Q: The target is a muconolactone isomerase domain-containing protein from Pseudomonadota: MAHTTSMPATPTTKILAIGTFPPGTDMQLVQSILPTEVRETAQLYLGGAIDQWYSLQDQPGVVFILNMTDVSQAHEMLEELPLGKAHLMTFSLLPIGPLKPLSKLF

The starting binder is a nanobody: EVQLVESGGGLVQAGESLRLSCAASGSIGEFFVEGWYRQPPGKQREGVAAIFIEDIIVYAESVKGRFAISKANAKNTVYLQMNSLRPEDTAVYYCKVDTAAGQYWGQGTQVTVSS

Backbone model:
């Protein structure tokens, strides 16, 4: 039996979500949706689904640290926000967890 | 560094009102979020109400229409007016603020609502 000894991956504990606008996005339409988008995002923050949030500094967009571990569920939640429903914002989701032990880096 | 002190908790009967206060001190800069959270007995902390930048206010559905959050910037104080209190509102209530330097929590104040 082939026995692997390299099993201790750290668990997924959060999801990093990066929301951006594809080139050619109708930014006037985005602006018309933003008041509702902000209120619903604030509700997710108050409810604890969003742990931390940031604006991208070099382009329009957002970064969320989500208190979730299932990427499909997180994506579904973000797509239910107004900009997701309108297919204006695109999300990249990365599952993340505690830093792996140093012995795994060498 | 910001220090937060809650006050106004206590024991009340169902249907009564309480007003919580949260006084901020220390390195007072811009607060991006000012909010109230609660931890019911044996449960995880949950959001109750918050004021976001540009005075956007949100409430948990369970308290909407009964609780009102407000602030007095001249006093660096945020308030939670709690009306029509119910036994399920029993919890330790915490205030929280978000700044560029991080998030800060108060020590909490107990609210107990008896039937």
């Amino acid at each position: 039996m082939a026995h692997t000894t390299s099993m201790p991956a750290t668990p997924t504990t959060k999801i990093l979500a990066i929301g951006t606008f594809p080139p050619g996005t109708d930014m006037q339409l985005v602006q018309s949706i933003l008041p509702t988008e902000v209120r619903e995002t604030a509700q997710l923050y108050l409810g604890g689904a969003i742990d931390q949030w940031y604006s991208l500094q070099d382009q329009p967009g957002v970064v969320f640290i989500l208190n979730m571990t299932d990427v499909s569920q997180a994506h579904e939640m973000l797509e239910e926000l107004p900009l997701g429903k309108a297919h204006l914002m695109t999300f990249s989701l990365l599952p993340i967890g505690p830093l792996k032990p140093l012995s795994k880096l060498f | 560094e910001v220090q937060l002190v809650e006050s106004g908790g206590g024991l009340v009967q169902a249907g009564e009102s309480l007003r919580l206060s949260c006084a901020a001190s220390g390195s007072i800069g811009e607060f991006f979020v000012e909010g109230w959270y609660r931890q019911p007995p044996g449960k995880q902390r949950e959001g109750v109400a918050a004021i976001f930048i540009e005075d956007i206010i949100v409430y948990a559905e369970s308290v909407k229409g009964r609780f009102a959050i407000s602030k007095a910037n001249a006093k660096n104080t945020v308030y939670l007016q709690m009306n029509s209190l119910r036994p399920e509102d029993t919890a330790v209530y915490y205030c929280k603020v978000d700044t560029a330097a991080g998030q800060y929590w108060g020590q909490g104040t107990q609210v107990t609502v008896s039937s």

How does it sit?

A: The structures, and every gain, loss or tie described here, are computed estimates rather than measurements. Numbering runs sequentially along each chain, not by an antibody scheme.

The nanobody lies against a helical stretch of the target and nearby strand residue W53. In CDR1, V33 rests against target Y45. In CDR2, F52 meets target A42, Y45 and W53, I56 meets V38, and V58 meets A42 and L46, while the backbone of Y59 hydrogen-bonds to target Q43. CDR3 residues K96, D98 and Q103 all hydrogen-bond to target Y45.

Q: What does Q103M do, replacing the glutamine bonded to target Y45?

A: The prediction is essentially unchanged, so the starting design remains the parent sequence. Methionine only grazes Y45, which suggests that the lost hydrogen bond contributes little.

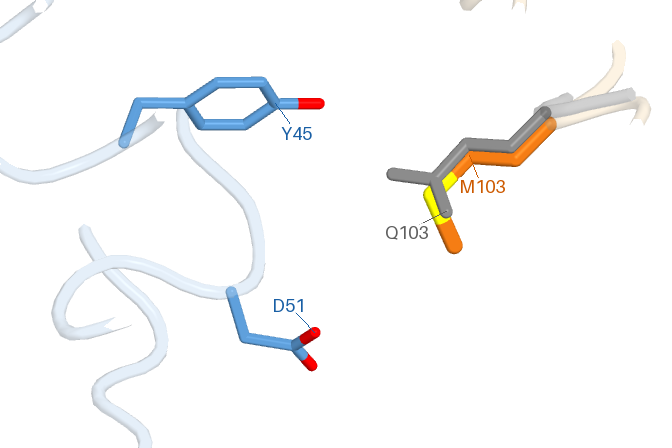
Q103M near target Y45 and D51, with the old side chain gray, the new one orange and target residues blue. Throughout, dashed lines are the polar contacts of just the one model drawn; the description keeps to bonds found in a majority of the models.

Q: And Q103R, at that same contact with target Y45?

A: It is predicted to stabilize the complex and becomes the parent sequence. Arginine forms a salt bridge with target D51 and a hydrogen bond to its backbone. Its length and positive charge probably let it exploit an acidic partner that glutamine leaves unused.

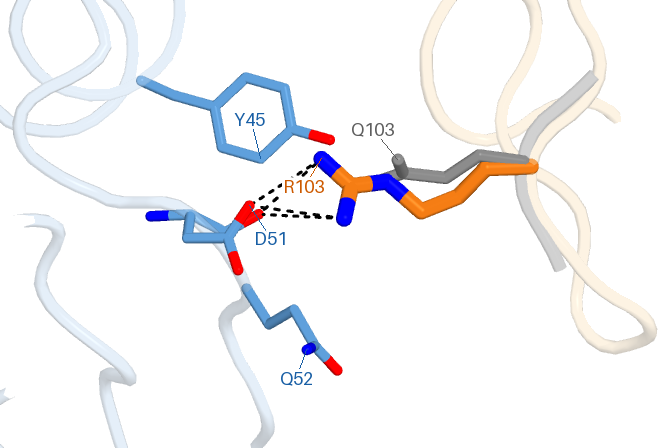
Q103R with target Y45, D51 and Q52.

Q: What about V33W, F52V and R103N together? V33 touches target Y45, F52 meets A42, Y45 and W53, and R103 pairs with D51.

A: This candidate comes out ahead in the prediction, and all three substitutions enter the parent sequence. W33 spreads across target A42, Y45, L46 and W53, while V52 only brushes V38, A42 and W53. N103 gives up the salt bridge and skims Y45, and binder D98 now also presses against Y45. Tryptophan plausibly covers this nonpolar patch well, with valine making room, but no substitution can be credited alone.

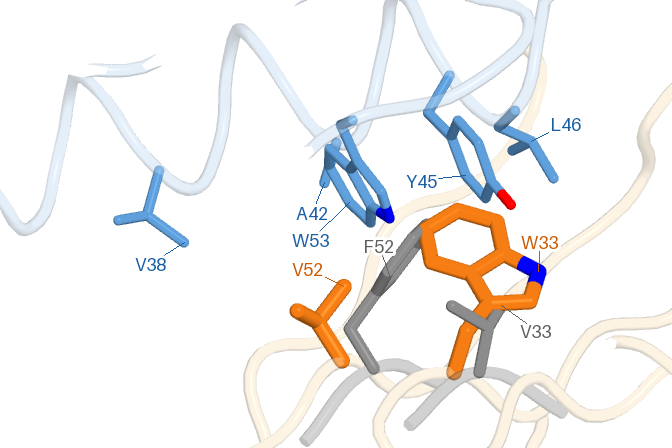
V33W and F52V with target V38, A42, Y45, L46 and W53.

Q: How do V52L, I56L and Y59F fare? V52 is a light contact, I56 lies against target V38 and R39, and Y59 bonds to Q43.

A: They come out level in the prediction and are not kept. L52 sits more firmly against target A42, while L56 and F59 preserve the old contacts. These conservative swaps seem to offer much the same fit.

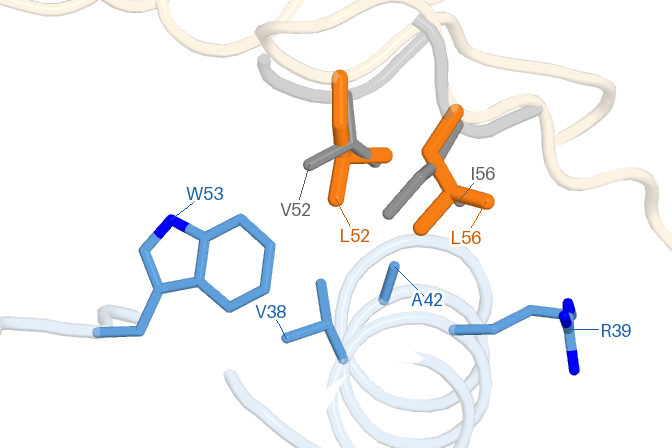
I56L and V52L with target V38, R39, A42 and W53.

Q: Does Y59E matter, given the backbone bond to target Q43?

A: Predicted stability holds steady, and the parent sequence stays. Glutamate makes the same bond, presumably because a main-chain interaction does not need the tyrosine ring.

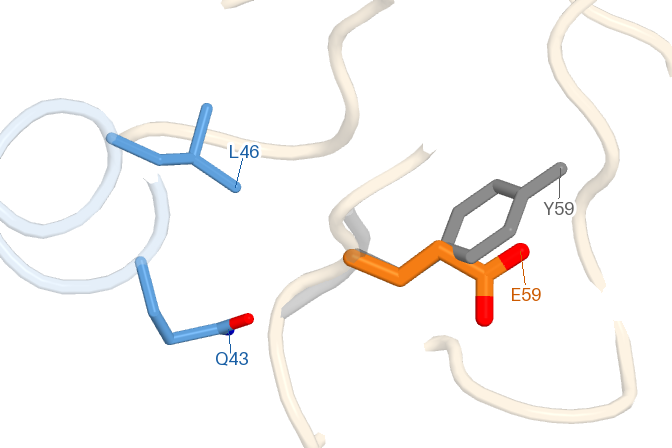
Y59E with target Q43 and L46.

Q: D98 both bonds to and presses against target Y45. What happens with D98F?

A: It is predicted to destabilize the complex severely and is dropped. No reliable binding arrangement emerges, so new contacts cannot be described. Phenylalanine cannot replace aspartate's hydrogen bond, and its bulk may also crowd the tyrosine.

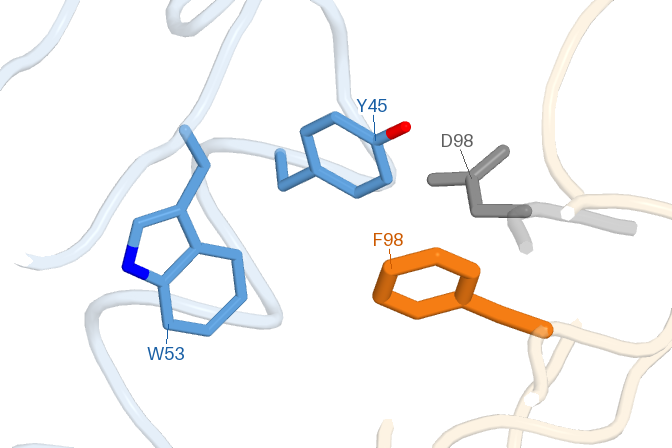
D98F with target Y45 and W53.

Q: What about Y59M, again where the backbone meets target Q43?

A: The prediction hardly moves, and Y59 is retained. The backbone bond survives and binder V58 gains contact with Q43, without evident benefit. The side chain at 59 again appears secondary.

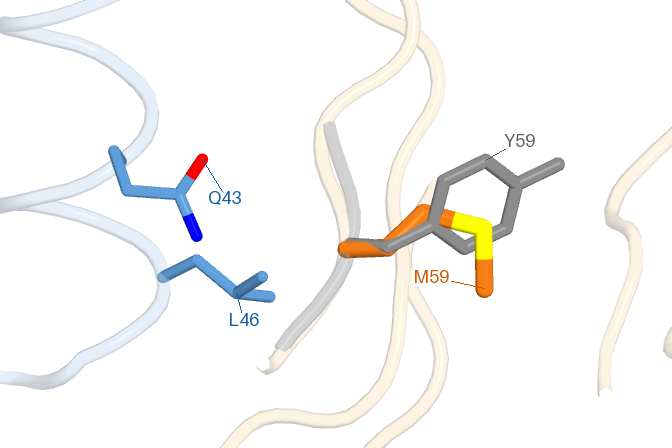
Y59M with target Q43 and L46.

Q: Suppose W33M, I56L and K96Q are combined. W33 covers the patch around target Y45, I56 meets V38 and R39, and K96 bonds to Y45.

A: The candidate falls far behind in the prediction and is discarded. Its placement on the target is uncertain. Since I56L appears in an earlier neutral combination, losing the broad tryptophan ring or the lysine is the likelier cause, though their effects cannot be separated.

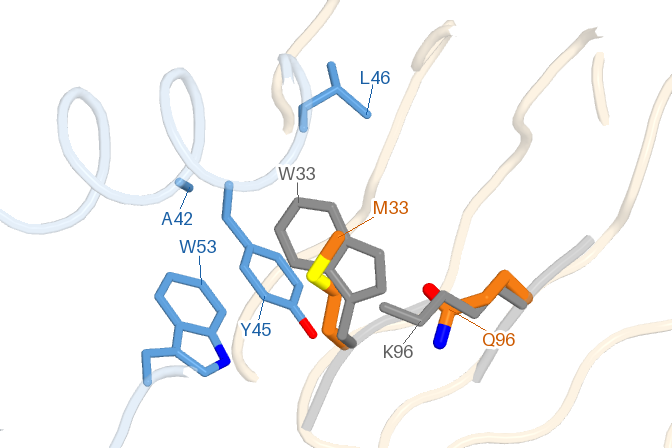
W33M and K96Q laid onto the parent's pose, with target A42, Y45, L46 and W53.

Q: What does I56V do to the contact with target V38 and R39?

A: Its predicted effect is neutral, so isoleucine stays. The shorter valine keeps R39 but loses V38, suggesting that this particular contact with V38 is dispensable.

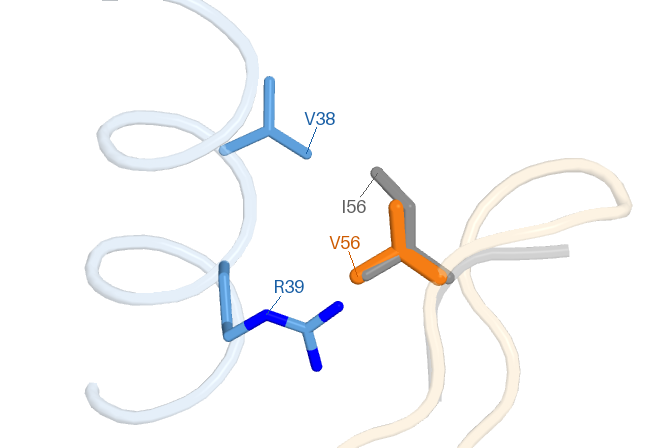
I56V with target V38 and R39.

Q: Binder I57 makes a backbone hydrogen bond to target R39. How does I57Y compare?

A: It ties with the parent sequence in the prediction and is not adopted. Tyrosine keeps the backbone bond, and its ring apparently adds nothing useful.

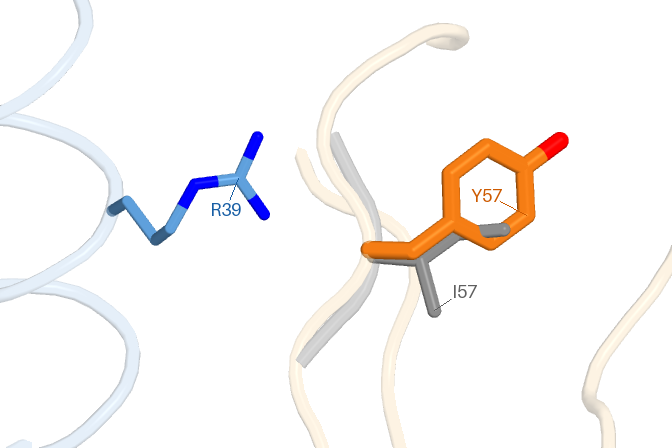
I57Y with target R39.

Q: And I56F, I57L and D98S together? I56 touches target V38 and R39, I57 bonds to R39, and D98 holds Y45.

A: This candidate comes out behind in the prediction and is set aside. F56 extends its contacts to target P35, and binder V52 settles against A42. However, L57 has no lasting target contact, and S98 merely brushes Y45. The lost hydrogen bonds may outweigh the added nonpolar contact.

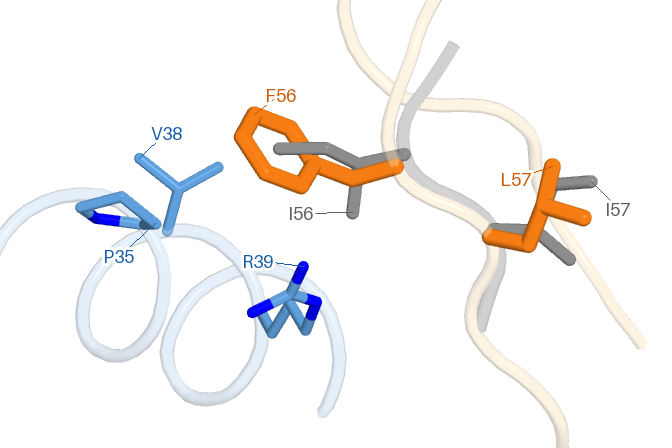
I56F and I57L with target P35, V38 and R39.

Q: V52 lightly touches target V38, A42 and W53. What comes of V52R?

A: Arginine is predicted to destabilize the complex, so valine remains. R52 lies against V38 and W53, but binder D98 loses its close packing with target Y45. A long, charged side chain probably suits this nonpolar patch poorly and may disturb nearby contacts.

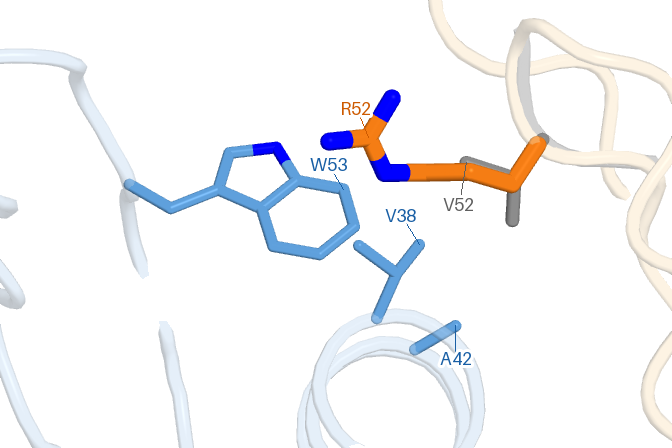
V52R with target V38, A42 and W53.

Q: What about W33R, Y59D and D98A? W33 and D98 both engage target Y45, and Y59 bonds to Q43.

A: A large loss of stability is predicted, and none is carried forward. The nanobody has no dependable position on the target. Putting a charge on the nonpolar patch and removing aspartate's hydrogen bond are both plausible causes. Position 59 is less suspect, since it accepts glutamate.

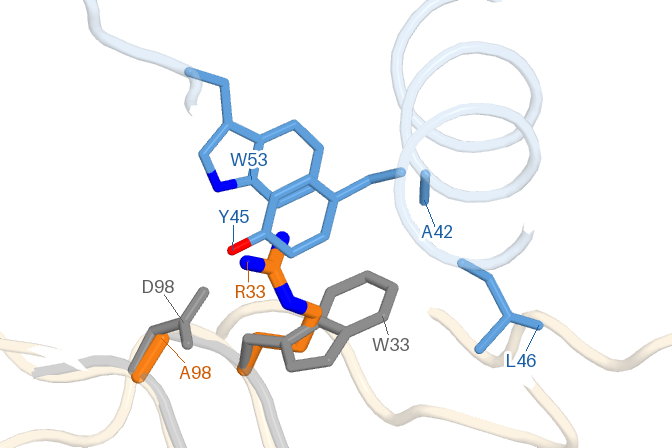
W33R and D98A laid onto the parent's pose, with target A42, Y45, L46 and W53.

Q: How do A50P, Y59F and N103F fare? Binder A50 grazes target L46, Y59 bonds to Q43, and N103 skims Y45.

A: They land far behind in the prediction, leaving the parent sequence in place. No convincing complex emerges. Proline may distort the strand leading into CDR2, or F103 may crowd CDR3, but the light original contacts do not explain so large a loss.

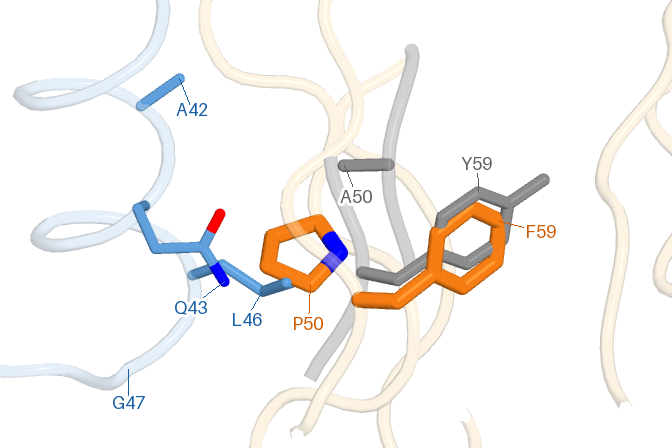
Y59F and A50P laid onto the parent's pose, with target A42, Q43, L46 and G47.

Q: Consider V52F, I56Q and K96M. V52 brushes the patch by target W53, I56 meets V38 and R39, and K96 bonds to Y45.

A: The set is predicted to destabilize the complex greatly and is rejected. Its binding geometry is unresolved. Methionine cannot make lysine's hydrogen bond, and F52, accommodated alongside V33 in the starting design, may compete for space with W33. Q56 could contribute too.

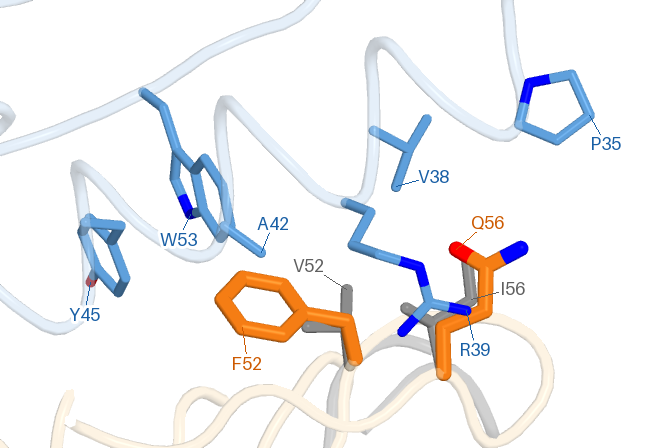
V52F and I56Q laid onto the parent's pose, with target P35, V38, R39, A42, Y45 and W53.

Q: V58 nestles against target R39, A42 and L46. What does V58Y do?

A: On its own it puts the candidate far behind in the prediction, so V58 stays. No trustworthy arrangement is found. Valine sits close against the helix, where there is probably too little room for a tyrosine ring.

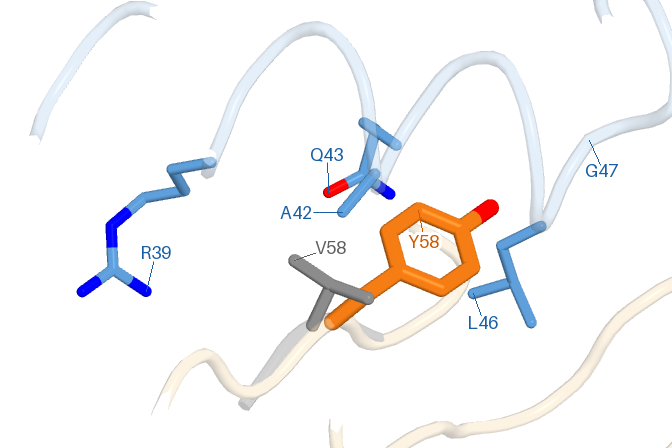
V58Y laid onto the parent's pose, with target R39, A42, Q43, L46 and G47.

Q: And V58M, D98M and N103W? V58 sits against the target helix, D98 bonds to target Y45, and N103 skims it.

A: Predicted stability drops sharply, and the parent sequence is unchanged. The nanobody cannot be placed with confidence. All three side chains grow and aspartate's hydrogen bond is removed, so crowding, lost polarity or both could be responsible.

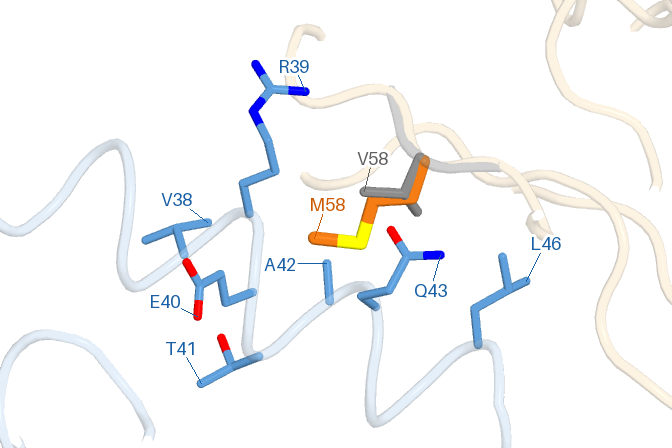
V58M laid onto the parent's pose, with target residues V38 through Q43 and L46.

Q: What happens with I56T, V58I and Y59F? I56 meets target V38 and R39, V58 meets R39, A42 and L46, and Y59 bonds to Q43.

A: The prediction is about even, and the candidate is not taken up. T56 only grazes R39, I58 rests against A42, Q43 and L46, and F59 keeps the backbone bond. Isoleucine, branched like valine and only slightly larger, seems compact enough for position 58.

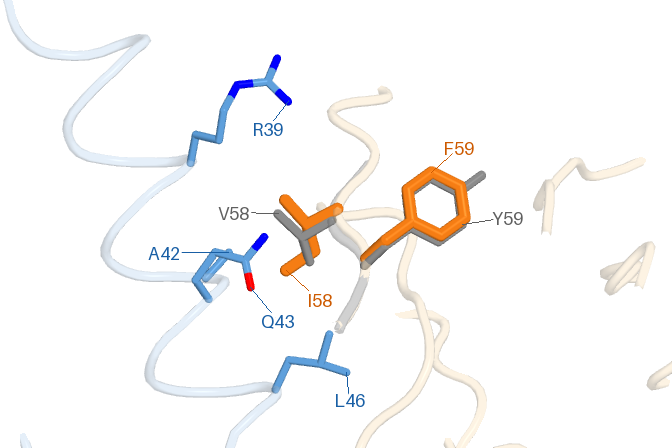
V58I and Y59F with target R39, A42, Q43 and L46.

Q: What about K96P, replacing the lysine bonded to target Y45?

A: Proline is predicted to destabilize the complex heavily and is not kept. No credible binding mode remains. It removes the hydrogen-bonding amine and may also deform the base of CDR3, so the bond's own importance is uncertain.

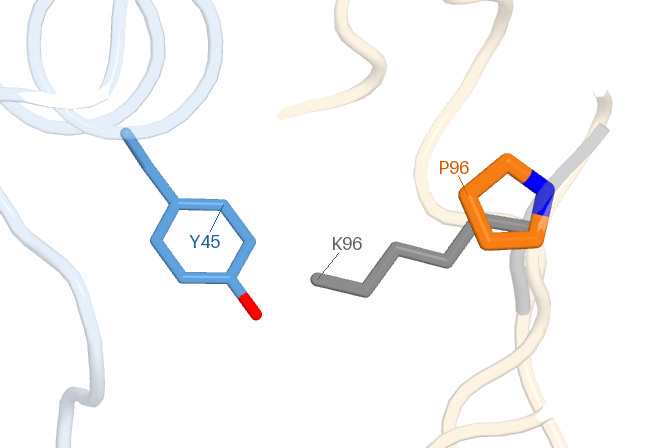
K96P laid onto the parent's pose, with target Y45.

Q: Which design is best overall?

A: The one carrying V33W, F52V and Q103N relative to the start: EVQLVESGGGLVQAGESLRLSCAASGSIGEFFWEGWYRQPPGKQREGVAAIVIEDIIVYAESVKGRFAISKANAKNTVYLQMNSLRPEDTAVYYCKVDTAAGNYWGQGTQVTVSS

It comes out far ahead of the starting design in the prediction, with a confidently modelled interface that also includes framework Y37 against target L46.

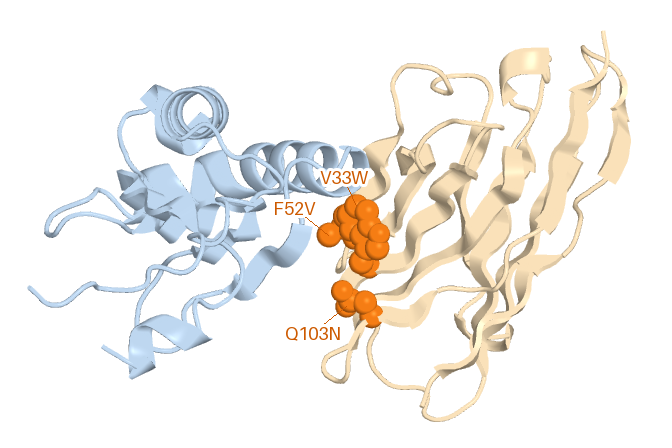
The whole final complex, with the target pale blue, the binder pale orange and side chains that differ from the start as orange spheres.

Q: What does this target want from a binder?

A: The predictions favor broad nonpolar coverage of target A42, Y45, L46 and W53, supplied by binder W33 alongside a modest aliphatic residue at 52, such as valine or leucine. They also favor a compact, branched residue at 58, valine or isoleucine, against the helix. K96 and D98 hydrogen-bond to target Y45, and every candidate replacing either comes out behind.

Binder positions 57 and 59 hold target R39 and Q43 through the backbone, leaving some freedom in their side chains, and 56 tolerates several replacements. Arginine at 103 helps in the starting background, forming a salt bridge to target D51, but the best design does without it.

The predictions argue against arginine at 52, large rings at 58 or 98, and proline at 96. Replacing W33, adding proline at 50 or placing an aromatic residue at 103 also looks risky, though that evidence comes only from combined substitutions.